# Shaping a minibinder for a bacterial acetyltransferase

The target is bacterial [ribosomal protein bS18]-alanine N-acetyltransferase.

Target sequence: MIIRKAALNDLELIYEMEKRIFNDSWTKEAIEDELKRKRHSLNLIAEVNGIIIGYFFAHLVEGEAHILNIAIDIPFQHQGRGNQFLDQILENYLQYADVYLEVKRSNFPAINLYLNFGFEEIDIRNEYYSDGEDAVIMVKKVKTHGLVSSKR

Starting binder: GIDKKPKSPDDAPPYVAFGYARRLIKNEEAEVDDVIYFIRFGLSAAKHEIERLRRDGDDPEEIERLERKYRILLRYLKIFLRKRAAQ

The two are predicted to dock like this:
């Protein structure tokens, strides 16, 4: 798997994948705005054998990251590609950051995946998603001696 | 994973949003427009969480804490908007 920075030229392809993968997809304008963000962003494309198979969006500010969106295109799902993508992102781009995400409470496969990467559940947000489903809030803390994640 | 959060400042958890704003406000080398963006991110997240907590009736102490943080961020927003206008 090859990971590269997403660019504005990827907009159409990302948007087409987004519409296929999610019922509650991001707008094209929202994707474009994130691709144009010059600082405090980490936006990536996953490629396998010259084929774009997935994308990732995050904010990254001074050792704290928030995963906004991570997706593998439907033809490449259920093949360990999501695991491989997340593993390489955490190892190569986010090894020195506390990483936060939200996940649908009913998405047990994704929650178990995040648990296996060292994320832990820290909160539940009722009716967080547009379909009324709750979110589980998860964090993976950076491994440093004597340092703990900031409380709110 | 196929589940995602809609990309909107008002959908972010307050603890993440406040951390971003606080770090950038303290960073003398941060771009003024970035500081303004993440202050607004924090304001939206606080407003959304206050509305959620009022609906659920869960925690008046947390609502008060969030309202205090909201007012502090509004003060900083005014400061950084003036800084931008002076450039």
């Amino acid at each position: 798997m090859i990971i590269r920075k997403a660019a504005l030229n990827d907009l159409e392809l990302i948007y087409e994948m987004e519409k296929r993968i999610f019922n509650d997809s991001w707008t094209k304008e929202a994707i474009e705005d994130e691709l144009k963000r010059k600082r405090h962003s980490l936006n990536l494309i996953a490629e396998v054998n010259g084929i774009i198979i997935g994308y990732f969006f995050a904010h990254l500010v001074e050792g704290e990251a928030h995963i906004l969106n991570i997706a593998i295109d439907i033809p490449f799902q259920h093949q360990g590609r999501g695991n491989q993508f997340l593993d390489q992102i955490l190892e190569n781009y986010l090894q020195y950051a506390d990483v936060y995400l939200e996940v649908k409470r009913s998405n047990f496969p994704a929650i178990n995946l995040y648990l296996n990467f060292g994320f832990e559940e820290i909160d539940i947000r009722n009716e967080y998603y547009s379909d009324g489903e709750d979110a589980v809030i998860m964090v993976k803390k950076v491994k440093t001696h004597g340092l703990v994640s900031s409380k709110r | 994973g196929i589940d995602k959060k809609p990309k909107s400042p008002d959908d972010a958890p307050p603890y993440v949003a406040f951390g971003y704003a606080r770090r950038l406000i303290k960073n003398e080398e941060a771009e003024v427009d970035d500081v303004i963006y993440f202050i607004r991110f924090g304001l939206s997240a606080a407003k959304h969480e206050i509305e959620r907590l009022r609906r659920d009736g869960d925690d008046p102490e947390e609502i008060e804490r969030l309202e205090r943080k909201y007012r502090i961020l509004l003060r900083y927003l005014k400061i950084f908007l003036r800084k931008r206008a002076a450039q």

None of these binders was made or tested, so every structure and binding effect here is a prediction.

## The N-terminal loop and the two helices

The first trial is Lys4Ala, in the binder's N-terminal loop. The starting design has no reliable placement on the target, so the contacts of Lys4 are unknown. The variant is predicted to bind more favorably than the start and becomes the best design so far. Ala4 forms a backbone-to-backbone hydrogen bond with target Ile70 and rests against target Leu101 and Tyr114. A methyl group probably suits these largely nonpolar neighbors better than a long, charged side chain.

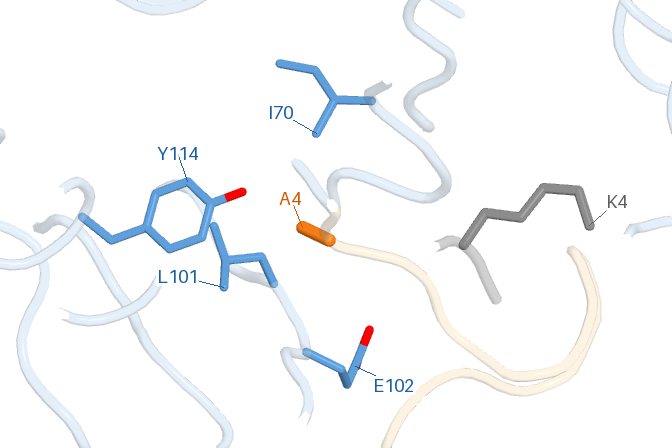
Lys4Ala near target Ile70, Leu101 and Tyr114, with the old binder overlaid on the new pose, the old side chain gray, the new one orange and target residues blue. Dashes in these pictures mark polar contacts in a single prediction; the description keeps to bonds found in a majority of the models.

Glu49Asp shortens a side chain in the binder's second helix that forms a salt bridge with target Arg125. The mutation is predicted to leave affinity about the same, so Glu49 stays. Aspartate keeps the salt bridge, suggesting that charge matters more than reach here.

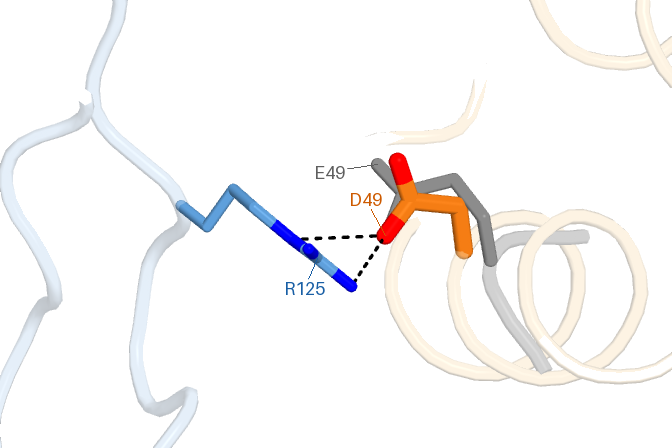
Glu49Asp beside target Arg125.

In the first helix, Val16Tyr replaces a residue nestled against target His66 and Tyr100. Modelled binding deteriorates, and Val16 is kept. The variant has no dependable pose, perhaps because a tyrosine ring is too large for the space valine fills.

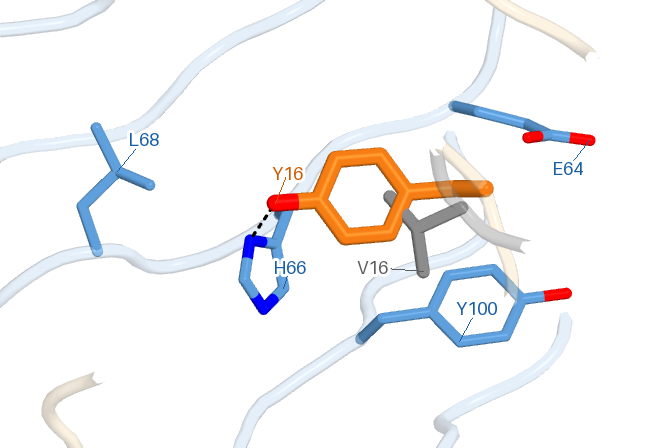
Val16Tyr with target Glu64, His66, Leu68 and Tyr100.

Gly1Met adds a side chain at the binder's tip, where glycine only grazes target His78, Asn107 and Ala110. In the modelled complex, this variant binds about as favorably as the best design so far and is not adopted. Methionine finds no lasting partner, and the backbones of binder Ile2 and Lys5 lose hydrogen bonds to target Tyr114 and Tyr129, respectively. The tip itself seems to contribute little.

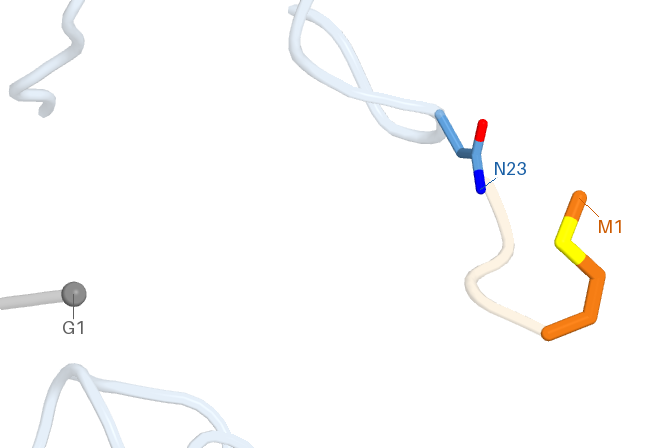
Gly1Met near target Asn23, with the old binder overlaid on the new pose.

Leu24Glu changes a first-helix residue that leans on target Val61. The mutation is expected to reduce affinity sharply, so Leu24 remains. No reliable complex emerges. A likely reason is the cost of pulling a carboxylate out of water to face a nonpolar side chain.

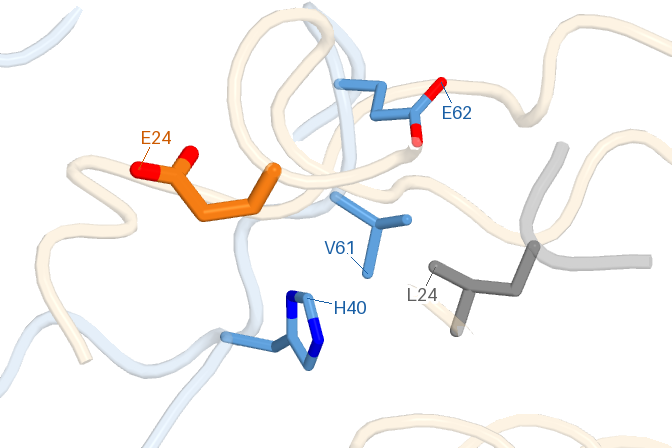
Leu24Glu overlaid on the earlier design's pose, near target His40, Val61 and Glu62.

Glu49Arg reverses the charge of the binder residue paired with target Arg125. Predicted binding weakens, and Glu49 again stays. The pose becomes uncertain, but repulsion between the arginines would fit both trials at this position: either acid serves, while a positive charge does not.

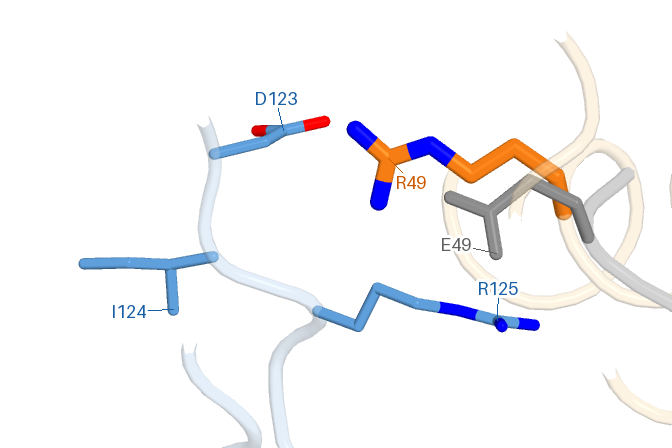
Glu49Arg with target Asp123, Ile124 and Arg125.

Back in the loop, Ala12His enlarges a residue that just brushes target His66. The computed complex is about as favorable as that of the best design so far, which keeps Ala12. Histidine lies against target His59 and His66 and hydrogen bonds to both. These added contacts bring no clear gain, possibly because they only repay the cost of displacing water.

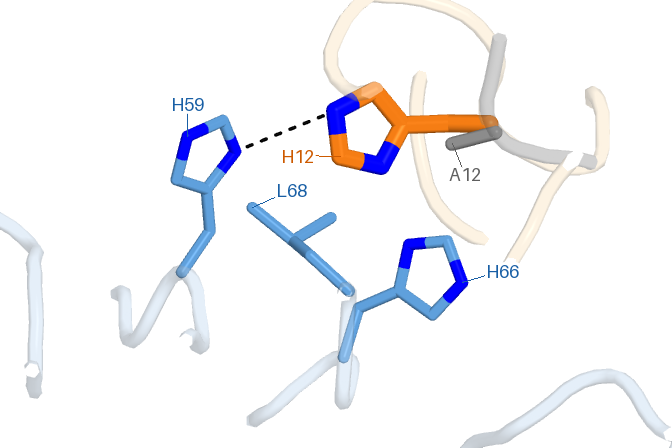
Ala12His with target His59, His66 and Leu68.

Lys5Val alters another loop residue. Lys5 forms a salt bridge with target Glu18, lies along target Phe22, Trp26 and Asn69, and hydrogen bonds to the backbone of target Asp24. Its own backbone bonds to target Glu102 and Tyr129. Incorporating valine is predicted to reduce affinity, so lysine is retained. The variant cannot be placed with confidence. Valine presumably lacks both the length and the charge to serve this mixed site.

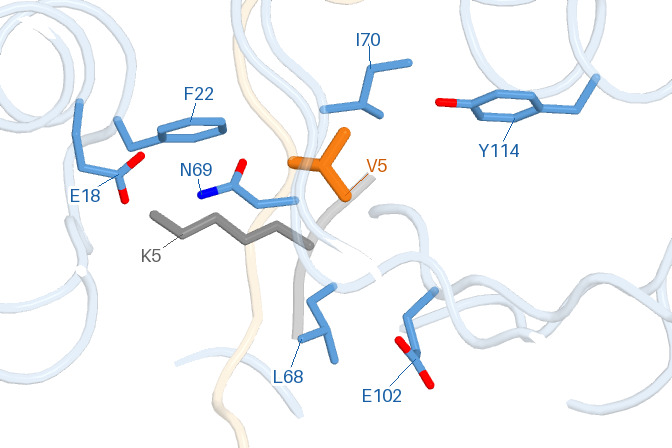
Lys5Val overlaid on the earlier design's pose, near target Glu18, Phe22, Asn69 and Glu102.

Phe38Val removes a second-helix ring that sits against target His40, His59 and Val61. Computed binding deteriorates greatly, and Phe38 stays. The variant has no well-defined pose. Since valine is also nonpolar, this patch probably needs the size or flat face of the ring.

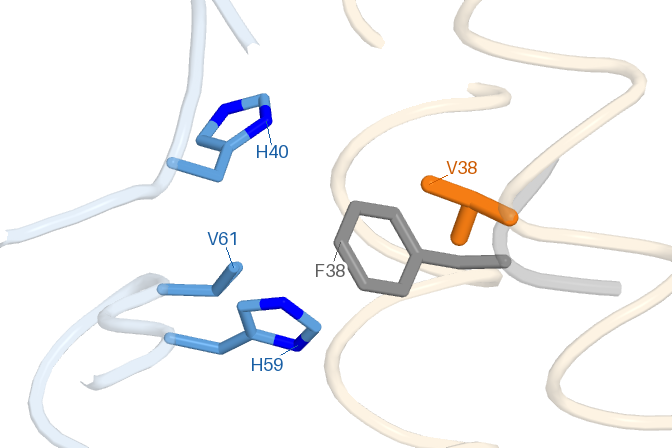
Phe38Val with target His40, His59 and Val61.

## Across the target's strands

Pro13Tyr changes the loop residue just before the binder's first helix, where proline touches target Glu102 and Ile137. In the modelled complex, the variant binds far more favorably than the best design so far, and the mutation is carried forward with Lys4Ala. Tyr13 keeps both contacts, reaches target Asp123 with a hydrogen bond, and bonds to target Glu102 through its backbone. The long ring and its hydroxyl likely help, as may the backbone NH that proline lacks. Other contacts shift too: binder Pro6 gains a backbone hydrogen bond to target Trp26, while binder Ala4 leaves target Leu101.

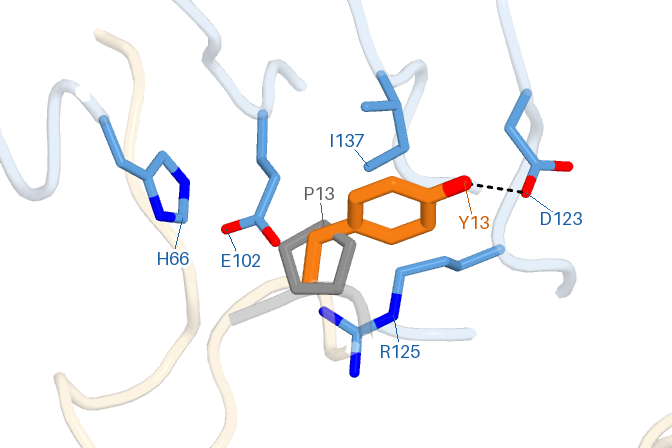
Pro13Tyr with target Glu102, Asp123, Arg125 and Ile137.

Tyr20Phe removes a hydroxyl from the first helix. Tyr20 sits among target His59, Val61, Glu64 and His66, hydrogen bonding to the backbones of both histidines. The mutation is predicted to boost affinity greatly and joins the best design so far. Phe20 gives up those bonds, keeps the same neighbors and also meets target Ala65. Burying the hydroxyl may have cost more than its bonds returned, or the plain ring may simply seat better.

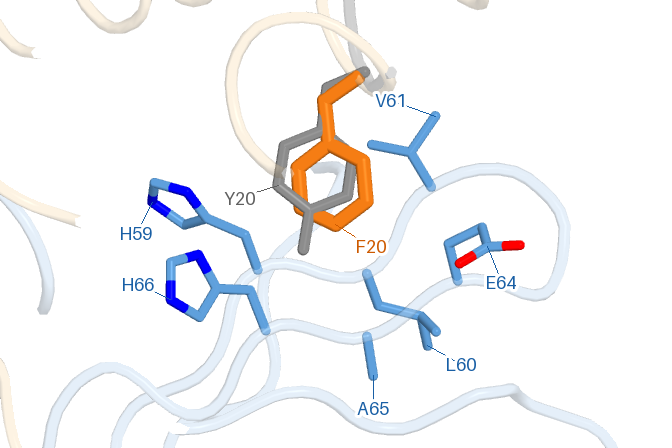
Tyr20Phe with target His59, Val61, Glu64, Ala65 and His66.

One helical turn along, Arg23Pro replaces a residue that lies over target Val61 and Glu62 and forms a salt bridge with target Glu64. Modelled binding declines, so Arg23 is kept. Proline only skims target Val61 and Glu62. The missing salt bridge is a plausible cause, and proline may also strain the helix.

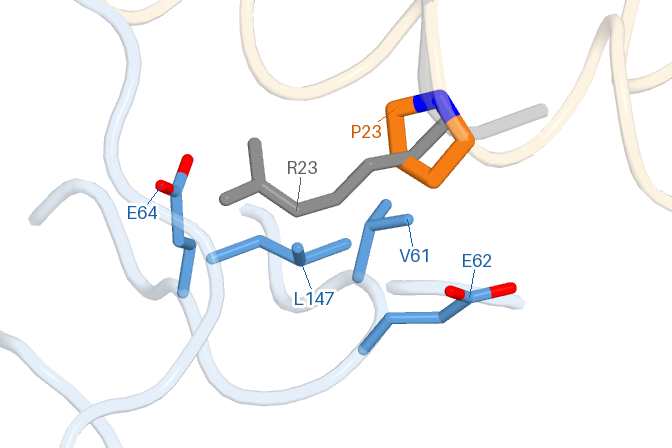
Arg23Pro with target Val61, Glu62 and Glu64.

## Around target Arg125

Tyr13Asn revisits binder position 13, where tyrosine now contacts target Glu102, Asp123, Arg125 and Ile137. The variant is predicted to bind far less favorably than the best design so far, and Tyr13 stays. Asparagine makes only glancing contacts and loses the hydrogen bonds to target Glu102 and Asp123. It has a backbone NH too, so tyrosine's advantage over proline probably depends on the side chain.

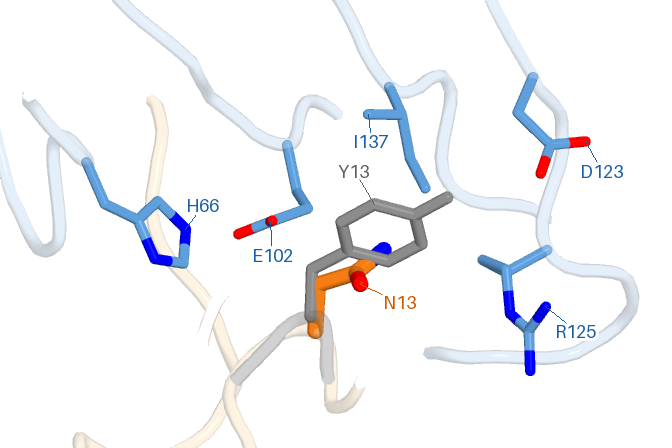
Tyr13Asn with target Glu102, Asp123, Arg125 and Ile137.

Pro14Gln changes the start of the first helix, where proline has only faint contact with target Arg125. Incorporating glutamine is expected to cut affinity steeply, so Pro14 remains. Glutamine's contact is just as faint, which does not explain the result. Binder Tyr13 does lose its packing against target Glu102 and Arg125, hinting that the rigid proline positions its neighbor.

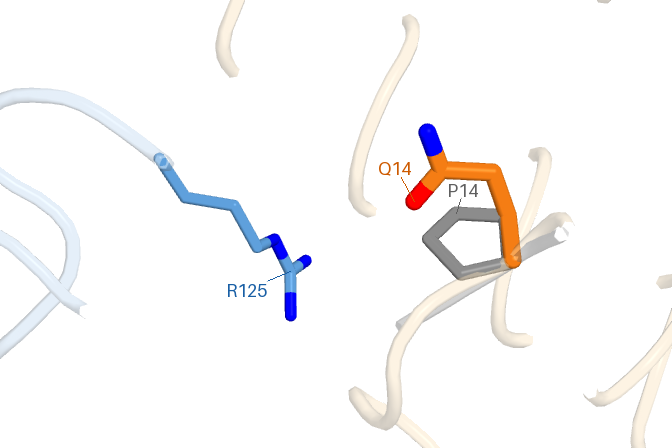
Pro14Gln beside target Arg125.

Arg52Glu reverses a charge in the second helix. Arg52 rests against target Tyr128 and the like-charged Arg125, and hydrogen bonds to the backbone of target Asn126. Predicted binding deteriorates severely, and Arg52 is retained. Glutamate loses these contacts and merely grazes target Glu127. Arginine's packing and hydrogen bond apparently outweigh the nearby positive charge.

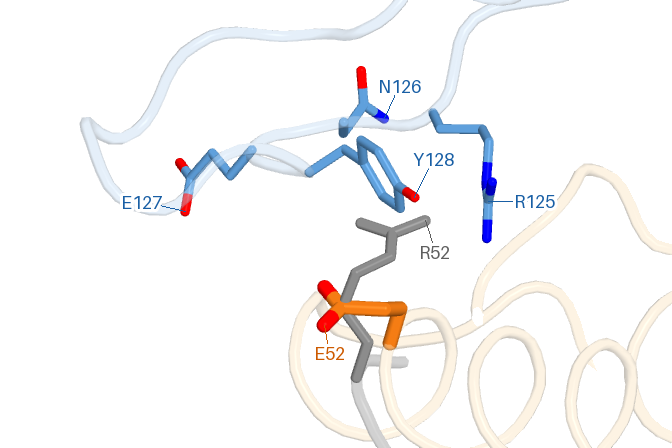
Arg52Glu with target Arg125, Asn126, Glu127 and Tyr128.

Ala12Pro stiffens the binder's loop where alanine now lightly touches target His66, Leu68, Glu102 and Arg125. The variant is predicted to bind less favorably than the best design so far, so Ala12 stays. The backbone of Pro12 hydrogen bonds to target Arg125, but binder Asp3 loses contacts with target Ile21, Ile72 and Gln77. Because the larger histidine was tolerated in an earlier design, backbone restriction is a likelier cause than bulk.

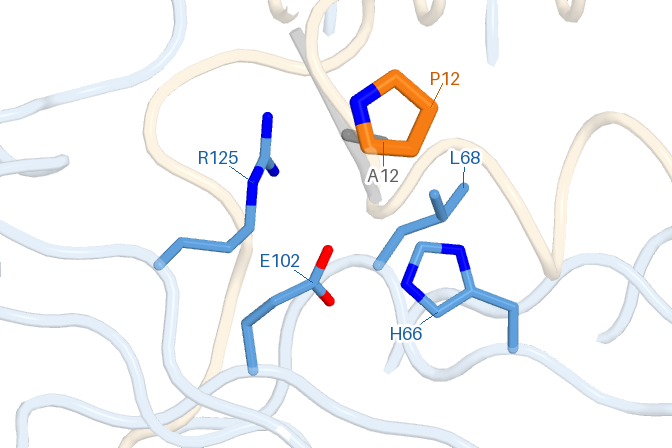
Ala12Pro with target His66, Leu68, Glu102 and Arg125.

## The whole interface

The best design overall is Lys4Ala+Pro13Tyr+Tyr20Phe. It is predicted to bind far better than the start, with a confidently modelled interface.

Final binder: GIDAKPKSPDDAYPYVAFGFARRLIKNEEAEVDDVIYFIRFGLSAAKHEIERLRRDGDDPEEIERLERKYRILLRYLKIFLRKRAAQ

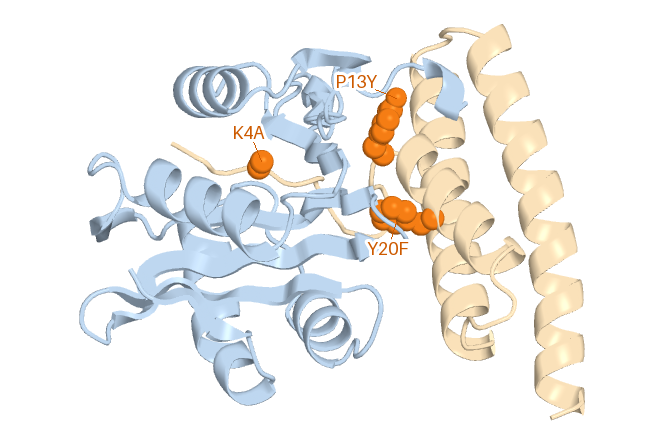
The final complex, with the target pale blue, the binder pale orange and the side chains of Lys4Ala+Pro13Tyr+Tyr20Phe as orange spheres.

In the binder's loop, the predictions favor a small residue at position 4, a long, positive lysine at 5 to reach target Glu18, and tyrosine at 13 to span target Glu102, Asp123 and Ile137. Proline is preferred just after it, at 14. Larger side chains at 1 and 12 bring no computed benefit.

On the helices, they favor nonpolar side chains of suitable size over the patch around target His59, Val61 and His66: compact valine at 16, phenylalanine at 20 and 38, and leucine at 24. Charged residues complete the interface, with arginine at 23 facing target Glu64, an acid at 49 facing target Arg125, and arginine at 52 against target Arg125 and Tyr128.

The models argue against a bulky ring at binder position 16, a ring hydroxyl at 20, short side chains at 5, 13 or 38, proline at 12 or 23, an acid at 24 or 52, and a positive charge at 49.